Scientist: The target is 2-dehydro-3-deoxyglucarate aldolase from Bacteria, and the binder is a nanobody.
Target sequence: MLQTNKLRARLEAGQRVYGLLNSIPAPLLVEMIGYAGYDFVILDLEHAGVNPQTLENMIRAAEGCGLTPLVRVPGVELKTILRVLDAGAQGIVVPCVQDGEQARQAVLASRYHPLGERGISGGRTTGFGTLGLQDYMALANREIMVVAMIEDRAGVENIDAIAAVPGLDMILEGAVDLSQSLGVPGQVQHPEVQSAIRRVAAACAAHALPFCAIPRADGQHEAWCEAGVRAFLLGDDRGLSFRAIKAHLGIYRPPEGVN
Starting nanobody: QVQLVESGGGLVQAGGSLRLSCAASGFTDSIRRGWWYRQAPGKEREWVAAINGRFGQTWYADSVKGRFTISRDNAKNTVYLQMNSLKPEDTAVYYCNVEAYAAGAPYEKYWGQGTQVTVSA

Folding the sequences together gives this model.
Amino acid sequence: MLQTNKLRARLEAGQRVYGLLNSIPAPLLVEMIGYAGYDFVILDLEHAGVNPQTLENMIRAAEGCGLTPLVRVPGVELKTILRVLDAGAQGIVVPCVQDGEQARQAVLASRYHPLGERGISGGRTTGFGTLGLQDYMALANREIMVVAMIEDRAGVENIDAIAAVPGLDMILEGAVDLSQSLGVPGQVQHPEVQSAIRRVAAACAAHALPFCAIPRADGQHEAWCEAGVRAFLLGDDRGLSFRAIKAHLGIYRPPEGVN
Amino acid sequence: QVQLVESGGGLVQAGGSLRLSCAASGFTDSIRRGWWYRQAPGKEREWVAAINGRFGQTWYADSVKGRFTISRDNAKNTVYLQMNSLKPEDTAVYYCNVEAYAAGAPYEKYWGQGTQVTVSA
């Protein structure tokens, strides 16, 4: 049965929320992320091939530890979004949103009539009939989050049209792909990239839309907090896990090539 | 039918306070986003404060930060603007704008008719 979105309650209470991108398709790791104290997880279907059963089990693992499961879809496709939401995701994250029409399509795919075009089905989201279908549809239209990522020049240029779309819930920055779009691939701290991200955040403020930042440098988290940002994505589980494992070996193994 | 009724405007001396209200009726769901705009004579309309009704976050234009507070009452479908430490430069018609769902219609943005705020020296 679709659970209440704890992310909404924390933001409404004026608290900050912290999430992690999940790139390793393992329900055990999602459970560990929840016990580590994260508020949400983004289960990634854009850059990872995840079979439907594994996705459903990762959503189930998040539910079991009070972690809000969002899913990053490959793009705005009605049936892909439908299956993700029917699996129990509490929201979707759409990569590389470039204009208001793409954002509108994401909202339409995620909502039931009259707010959208999502196909109707029962299942685990209705507790197999424990929650009435009409009650579920009303709950889903209220609670499911639609998040748009801004990660190229076009999205930055069209941010006012994107942020204005009714039913959109949040903007997430994508500085790595944005850096490539701006001609400085990988240089996420480049002044042009940082200026574009601040422009996106300012537009979100003007449109009464929460902005999710990804702090990557010392002092950056604090600067975003001072600017009123309350949602943060703290990298990805694969990168954090690899770096932690490598650093732990480094405590014991001597550095190579150093005299 | 959807209606927005602004109230609370008036004449006030510099340094004083006013509380504006925007009462929404005819909606079937909570206000999703809310704004206060203002328009001084001969100027373009500018946003002043914003609130996300779903997540409760608030934002302010630099000219009013620390002096104005936007809030909402979901039970009354009402958006408020508490204006403190008022300056003559705050003299304008204040407009409420909301994004909400009315029965049988998609989400729409609705405007009030405005309420005059005049701040004397």
Every structure and every verdict on binding here is computed, and none has been measured. The first candidate carries D29→N and R33→Y, both in CDR1, counting straight along the chain. How does it fare?

Colleague: Predicted binding is much weaker, so the template stays as it is. In the template, R33's side chain H-bonds to the backbone of the target's A163, V165 and H207 and packs against A208, while D29 only comes near R142. The variant has no reliable placement, so its new contacts can't be read. Tyrosine probably can't replace arginine's long, charged side chain, though the two mutations aren't separated.

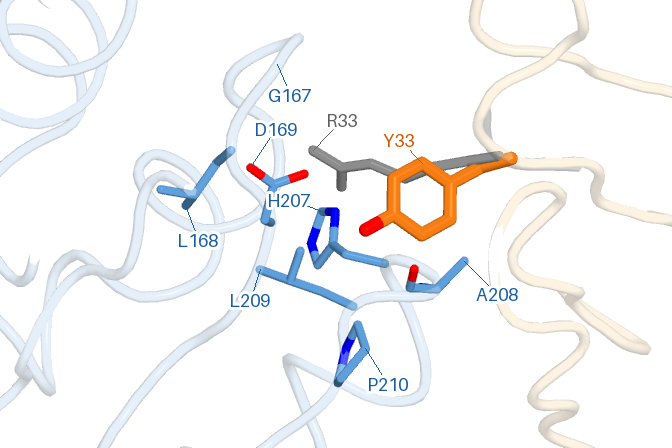
Close-up of R33→Y laid onto the earlier design's pose, with the old side chain gray, the new one orange and target residues, including D169, H207 and A208, blue. Throughout, dashed lines are the polar contacts of just the one model drawn; the discussion ignores those that don't recur across predictions.

Scientist: On the same template, W35→F in CDR1 comes with G56→R in CDR2. What happens?

Colleague: The calculation disfavors the pair, by a plain margin. W35 packs on the target's H207 and A208, and its side chain H-bonds to the backbone of A206. F35 keeps the packing and loses that bond. R56 gains an H-bond to the backbone of E12 and packs on it, where G56 hardly reaches. Nearby, F55 loses its backbone pairing with E12 and its packing on M145. These mixed changes don't show which mutation does the harm.

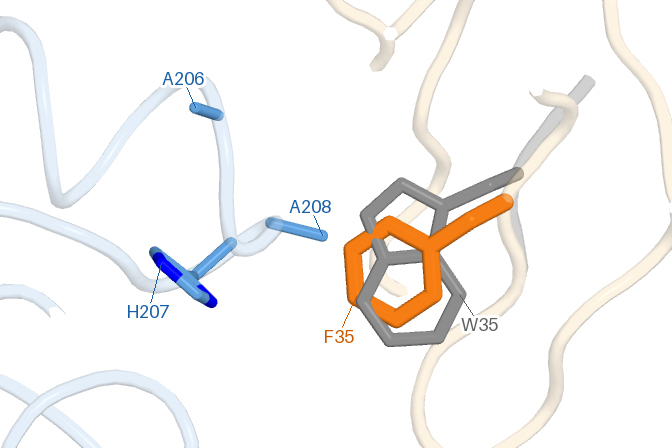
Close-up of W35→F with the target's A206, H207 and A208.

Scientist: The template is still the starting design. Now R33→Y returns, this time with R54→H in CDR2. Does the new partner change the picture?

Colleague: No, this candidate is far inferior by the score. R54 forms a salt bridge with the target's D169, H-bonds to the backbone of R142, E143 and I144, and packs on R8 and E143, but it also sits close to the like charges of R8 and R111. The model can't place the variant with confidence. Loss of R33's charged side chain is a likely contributor, which leaves H54's own effect unknown.

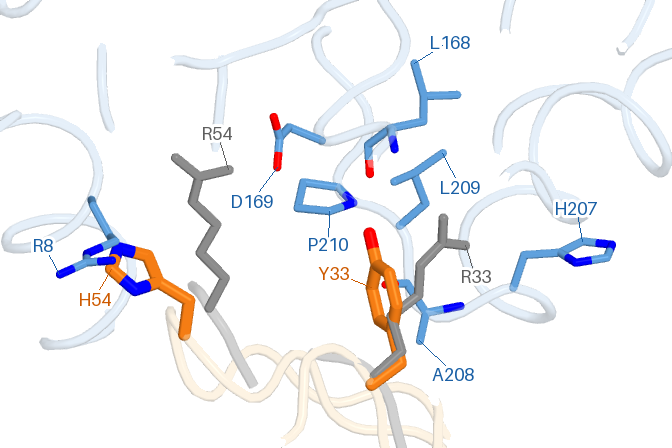
Close-up of R33→Y and R54→H laid onto the earlier design's pose, with target residues including R8, D169 and A208.

Scientist: What if position 33 takes a histidine instead? The candidate is R33→H with N52→K, the latter in CDR2.

Colleague: The pair is expected to hurt badly, and the template is unchanged. N52 H-bonds through its side chain to the backbone of the target's A208 and packs on P210, right beside R33's own site. No trustworthy pose emerges for the variant. Histidine is shorter than arginine and may not reach the same backbone partners, but lysine at 52 could equally be at fault.

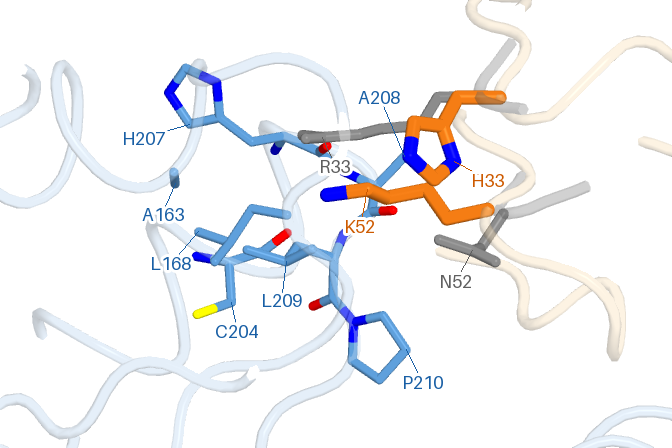
Close-up of R33→H and N52→K laid onto the earlier design's pose, with target residues including A163, H207, A208 and P210.

Scientist: The next candidate leaves R33 alone and combines R32→V in CDR1 with N52→D. Is that tolerated?

Colleague: It isn't: the modelled interface deteriorates sharply. R32 forms a salt bridge with the target's D169, despite lying near the like-charged R111. Valine has no charge, so it can't keep that bridge, which may explain part of the loss. N52's link to A208 is also at stake, and with the variant's pose uncertain, the shares can't be divided.

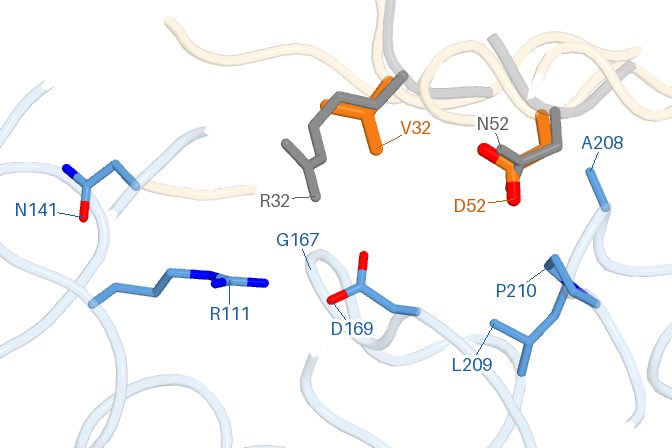
Close-up of N52→D and R32→V with target residues including R111, D169, A208 and P210.

Scientist: Still on the starting design, consider two CDR2 mutations together, R54→Y and G56→N.

Colleague: This candidate is superior by the score, and both mutations enter the template. Y54 gives up R54's salt bridge with the target's D169. It still packs on R8 and E143, adds M145, and H-bonds to E143's backbone, while its own backbone bonds to R8. N56 H-bonds to the backbone of E12 and packs there. R72's salt bridge with E12 disappears. One plausible benefit is removing a positive charge from beside R8 and R111, though N56 may help as well.

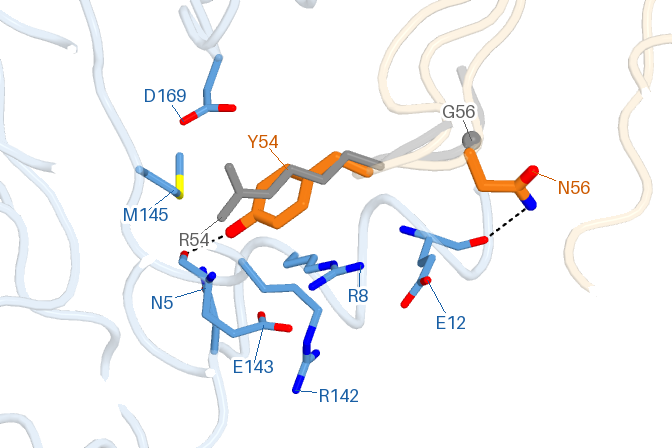
Close-up of R54→Y and G56→N with target residues including R8, E12, E143, M145 and D169.

Scientist: With Y54 and N56 in place, what do R33→I and its CDR1 neighbor G34→L do?

Colleague: Predicted binding is far weaker, so neither is kept. In the new template R33 holds its three backbone partners on the target and packs on L209 as well as A208. G34 merely approaches A208. The variant's placement is too uncertain to compare contacts. Isoleucine has no polar group to H-bond with, a likely handicap, but the larger side chain at 34 could matter too.

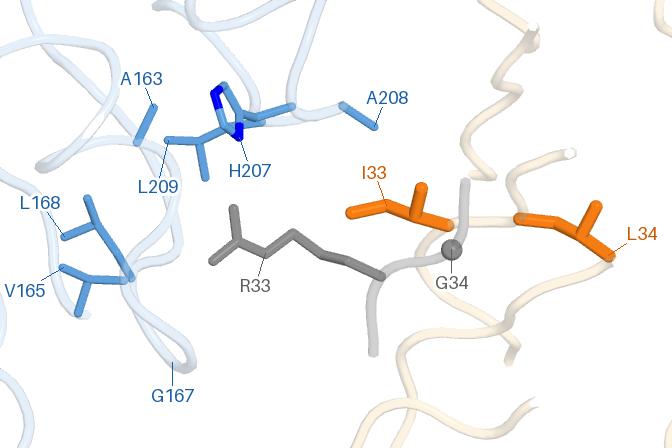
Close-up of R33→I and G34→L with target residues including A163, V165, H207 and A208.

Scientist: Next, W35→L is paired with Y107→V in CDR3. Both replace an aromatic residue with a smaller one.

Colleague: The score hardly moves, and the template stays. L35 still packs on the target's H207 and A208 but loses the H-bond to A206's backbone. V107 keeps P166 and gives up L115 and G167. Elsewhere, Q57 gains an H-bond to G228's backbone, while R32 loses one to R142's. The contacts don't explain why these losses cost so little; the two mutations might offset each other.

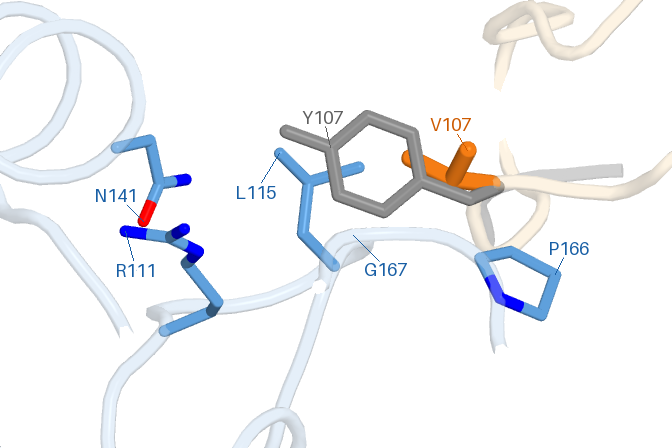
Close-up of Y107→V with target residues including L115, P166 and G167.

Scientist: Then both CDR1 arginines change at once: R32→S and R33→H.

Colleague: The calculation strongly disfavors it. R32 has its salt bridge with the target's D169 plus an H-bond to R142's backbone, and R33 has its backbone bonds and its packing on A208 and L209. The variant can't be placed reliably. Serine is short and uncharged, so the D169 bridge is presumably gone, but the pair doesn't reveal which arginine matters more.

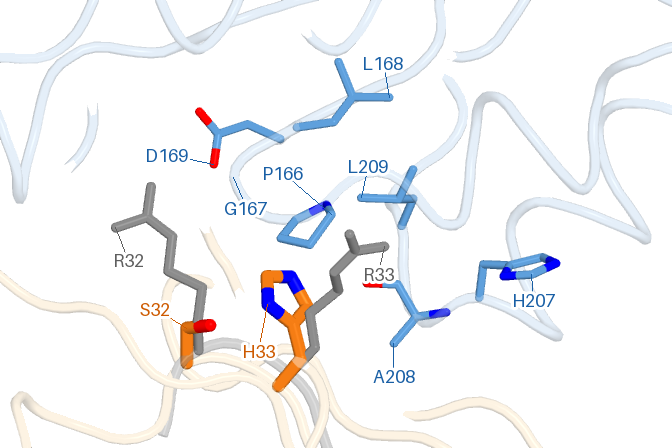
Close-up of R33→H and R32→S laid onto the earlier design's pose, with target residues including D169, H207 and A208.

Scientist: The template keeps both arginines, then. What about F55→L in CDR2 with Y107→M?

Colleague: The modelled interface deteriorates by a wide margin. F55 packs on the target's R8, L11, M145, D169, M170 and P210, and its backbone pairs with that of E12. L55 retains only R8, L11 and P210. M107, like V107 before it, keeps just P166. Leucine's smaller, non-aromatic side chain probably fills this site less well, though M107 may share the blame.

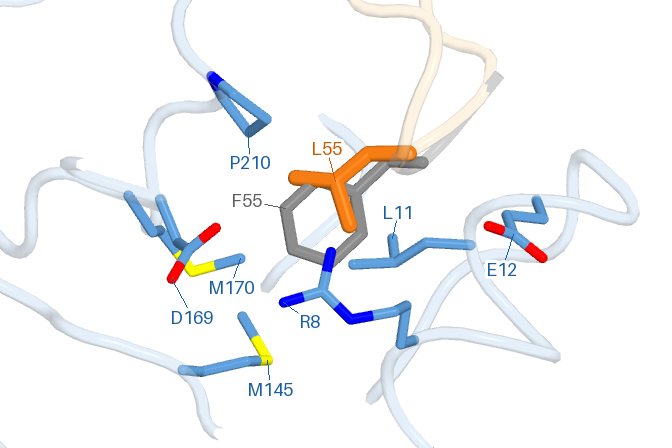
Close-up of F55→L with target residues including R8, L11, M145, D169 and P210.

Scientist: And a different pair at the same two positions, F55→H with Y107→R?

Colleague: This one is also far inferior by the score, and it is set aside. The model gives no dependable position for either new side chain. Histidine has a ring, but it is smaller and more polar than phenylalanine, a poor match for a site lined by the target's L11, M145 and P210. R107's part remains unresolved.

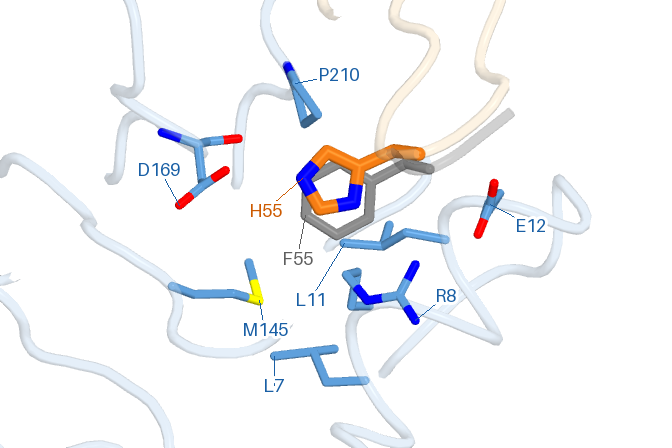
Close-up of F55→H with target residues including R8, L11, M145 and P210.

Scientist: Two CDR3 mutations follow, Y101→H and E108→D.

Colleague: Together they are expected to help, and the template takes both. The local contacts don't explain it: H101 keeps its packing on the target's L115 but loses P114, and D108 only nears P166, where E108 has no steady contact. In CDR2, Y54 shifts from E143 and M145 toward R142, and F55's backbone gains an H-bond to R230. Whether those shifts matter is unclear.

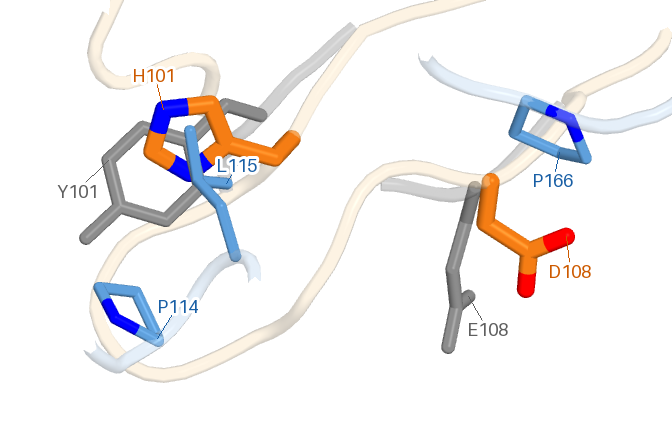
Close-up of Y101→H and E108→D with the target's P114, L115 and P166.

Scientist: On that updated template, T28→A in CDR1 joins Q57→M in CDR2.

Colleague: Predicted binding is stronger, and both mutations carry forward. Q57 H-bonds to the target's R230 and to G228's backbone; M57 loses those bonds but packs on P210 as well as R230. Residue 28 has no steady contact before or after. Methionine's greasy side chain plausibly suits P210, although T28→A can't be ruled out as a contributor. R32 also regains its H-bond to R142's backbone.

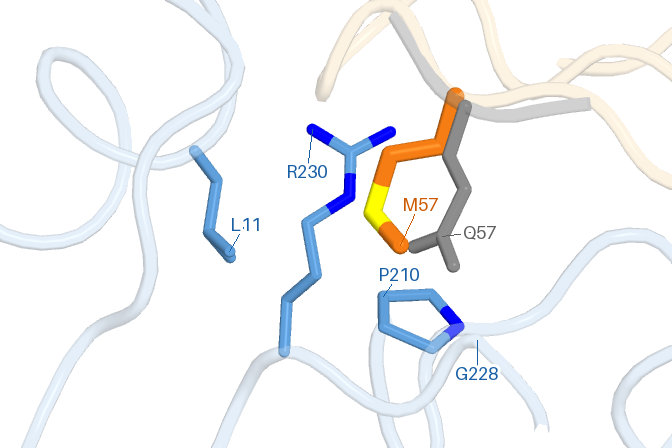
Close-up of Q57→M with the target's L11, P210, G228 and R230.

Scientist: Now R33→Q, paired with E99→N in CDR3. Can glutamine stand in for the arginine?

Colleague: Not fully: the candidate is inferior by the score, though without a collapse. Q33 H-bonds to the backbone of the target's H207 and A208, but loses A163 and V165 and the packing on L209. N99 still packs on P166 without E99's H-bond to G167's backbone. Glutamine is polar but shorter and uncharged, which may explain its partial cover. E99→N may add to the loss.

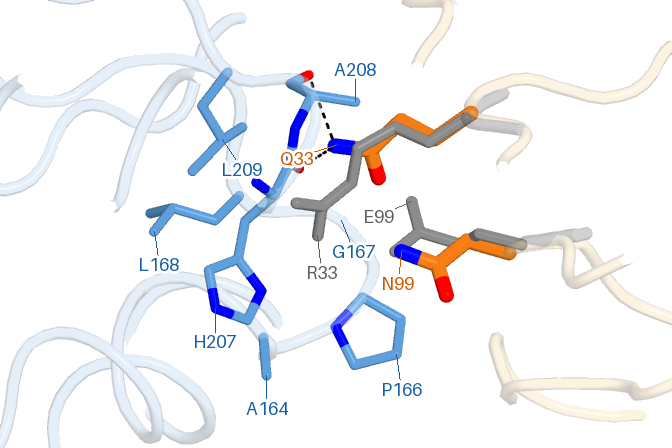
Close-up of R33→Q and E99→N with target residues including P166, G167, H207 and A208.

Scientist: So which design is the overall best?

Colleague: It is the template from the T28→A and Q57→M step, carrying those two plus R54→Y, G56→N, Y101→H and E108→D. By the score it is far superior to the start.
Best design: QVQLVESGGGLVQAGGSLRLSCAASGFADSIRRGWWYRQAPGKEREWVAAINGYFNMTWYADSVKGRFTISRDNAKNTVYLQMNSLKPEDTAVYYCNVEAHAAGAPYDKYWGQGTQVTVSA

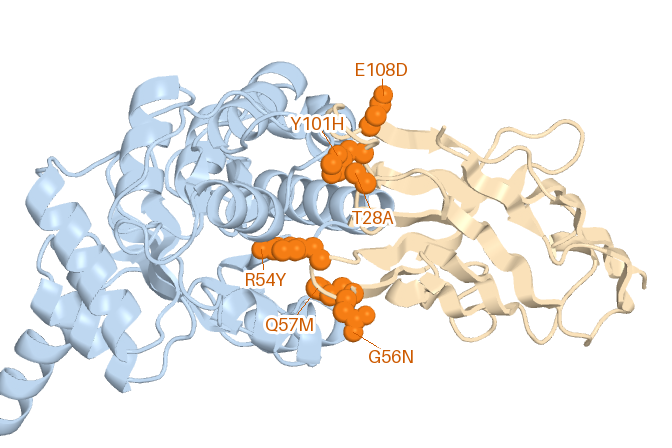
The whole final complex, with the target pale blue, the binder pale orange and the side chains that differ from the start shown as orange spheres.

Scientist: What does this target want from a binder?

Colleague: The predictions favor a long, charged arginine at 33, facing the backbone of A163, V165 and H207; tyrosine, histidine, isoleucine and glutamine all score worse there, each alongside another mutation. They also favor keeping R32 near D169, N52 at A208, and a large aromatic F55 over R8, L11 and P210, with the same caveat about paired mutations. Around these, Y54 near R8 and E143, N56 at E12 and M57 against P210 look favorable, as does H101 with D108, for reasons the contacts leave open. W35 and Y107 are less clear, since shrinking both together costs little. The things to avoid are short or uncharged replacements for the CDR1 arginines and a smaller or more polar residue at 55.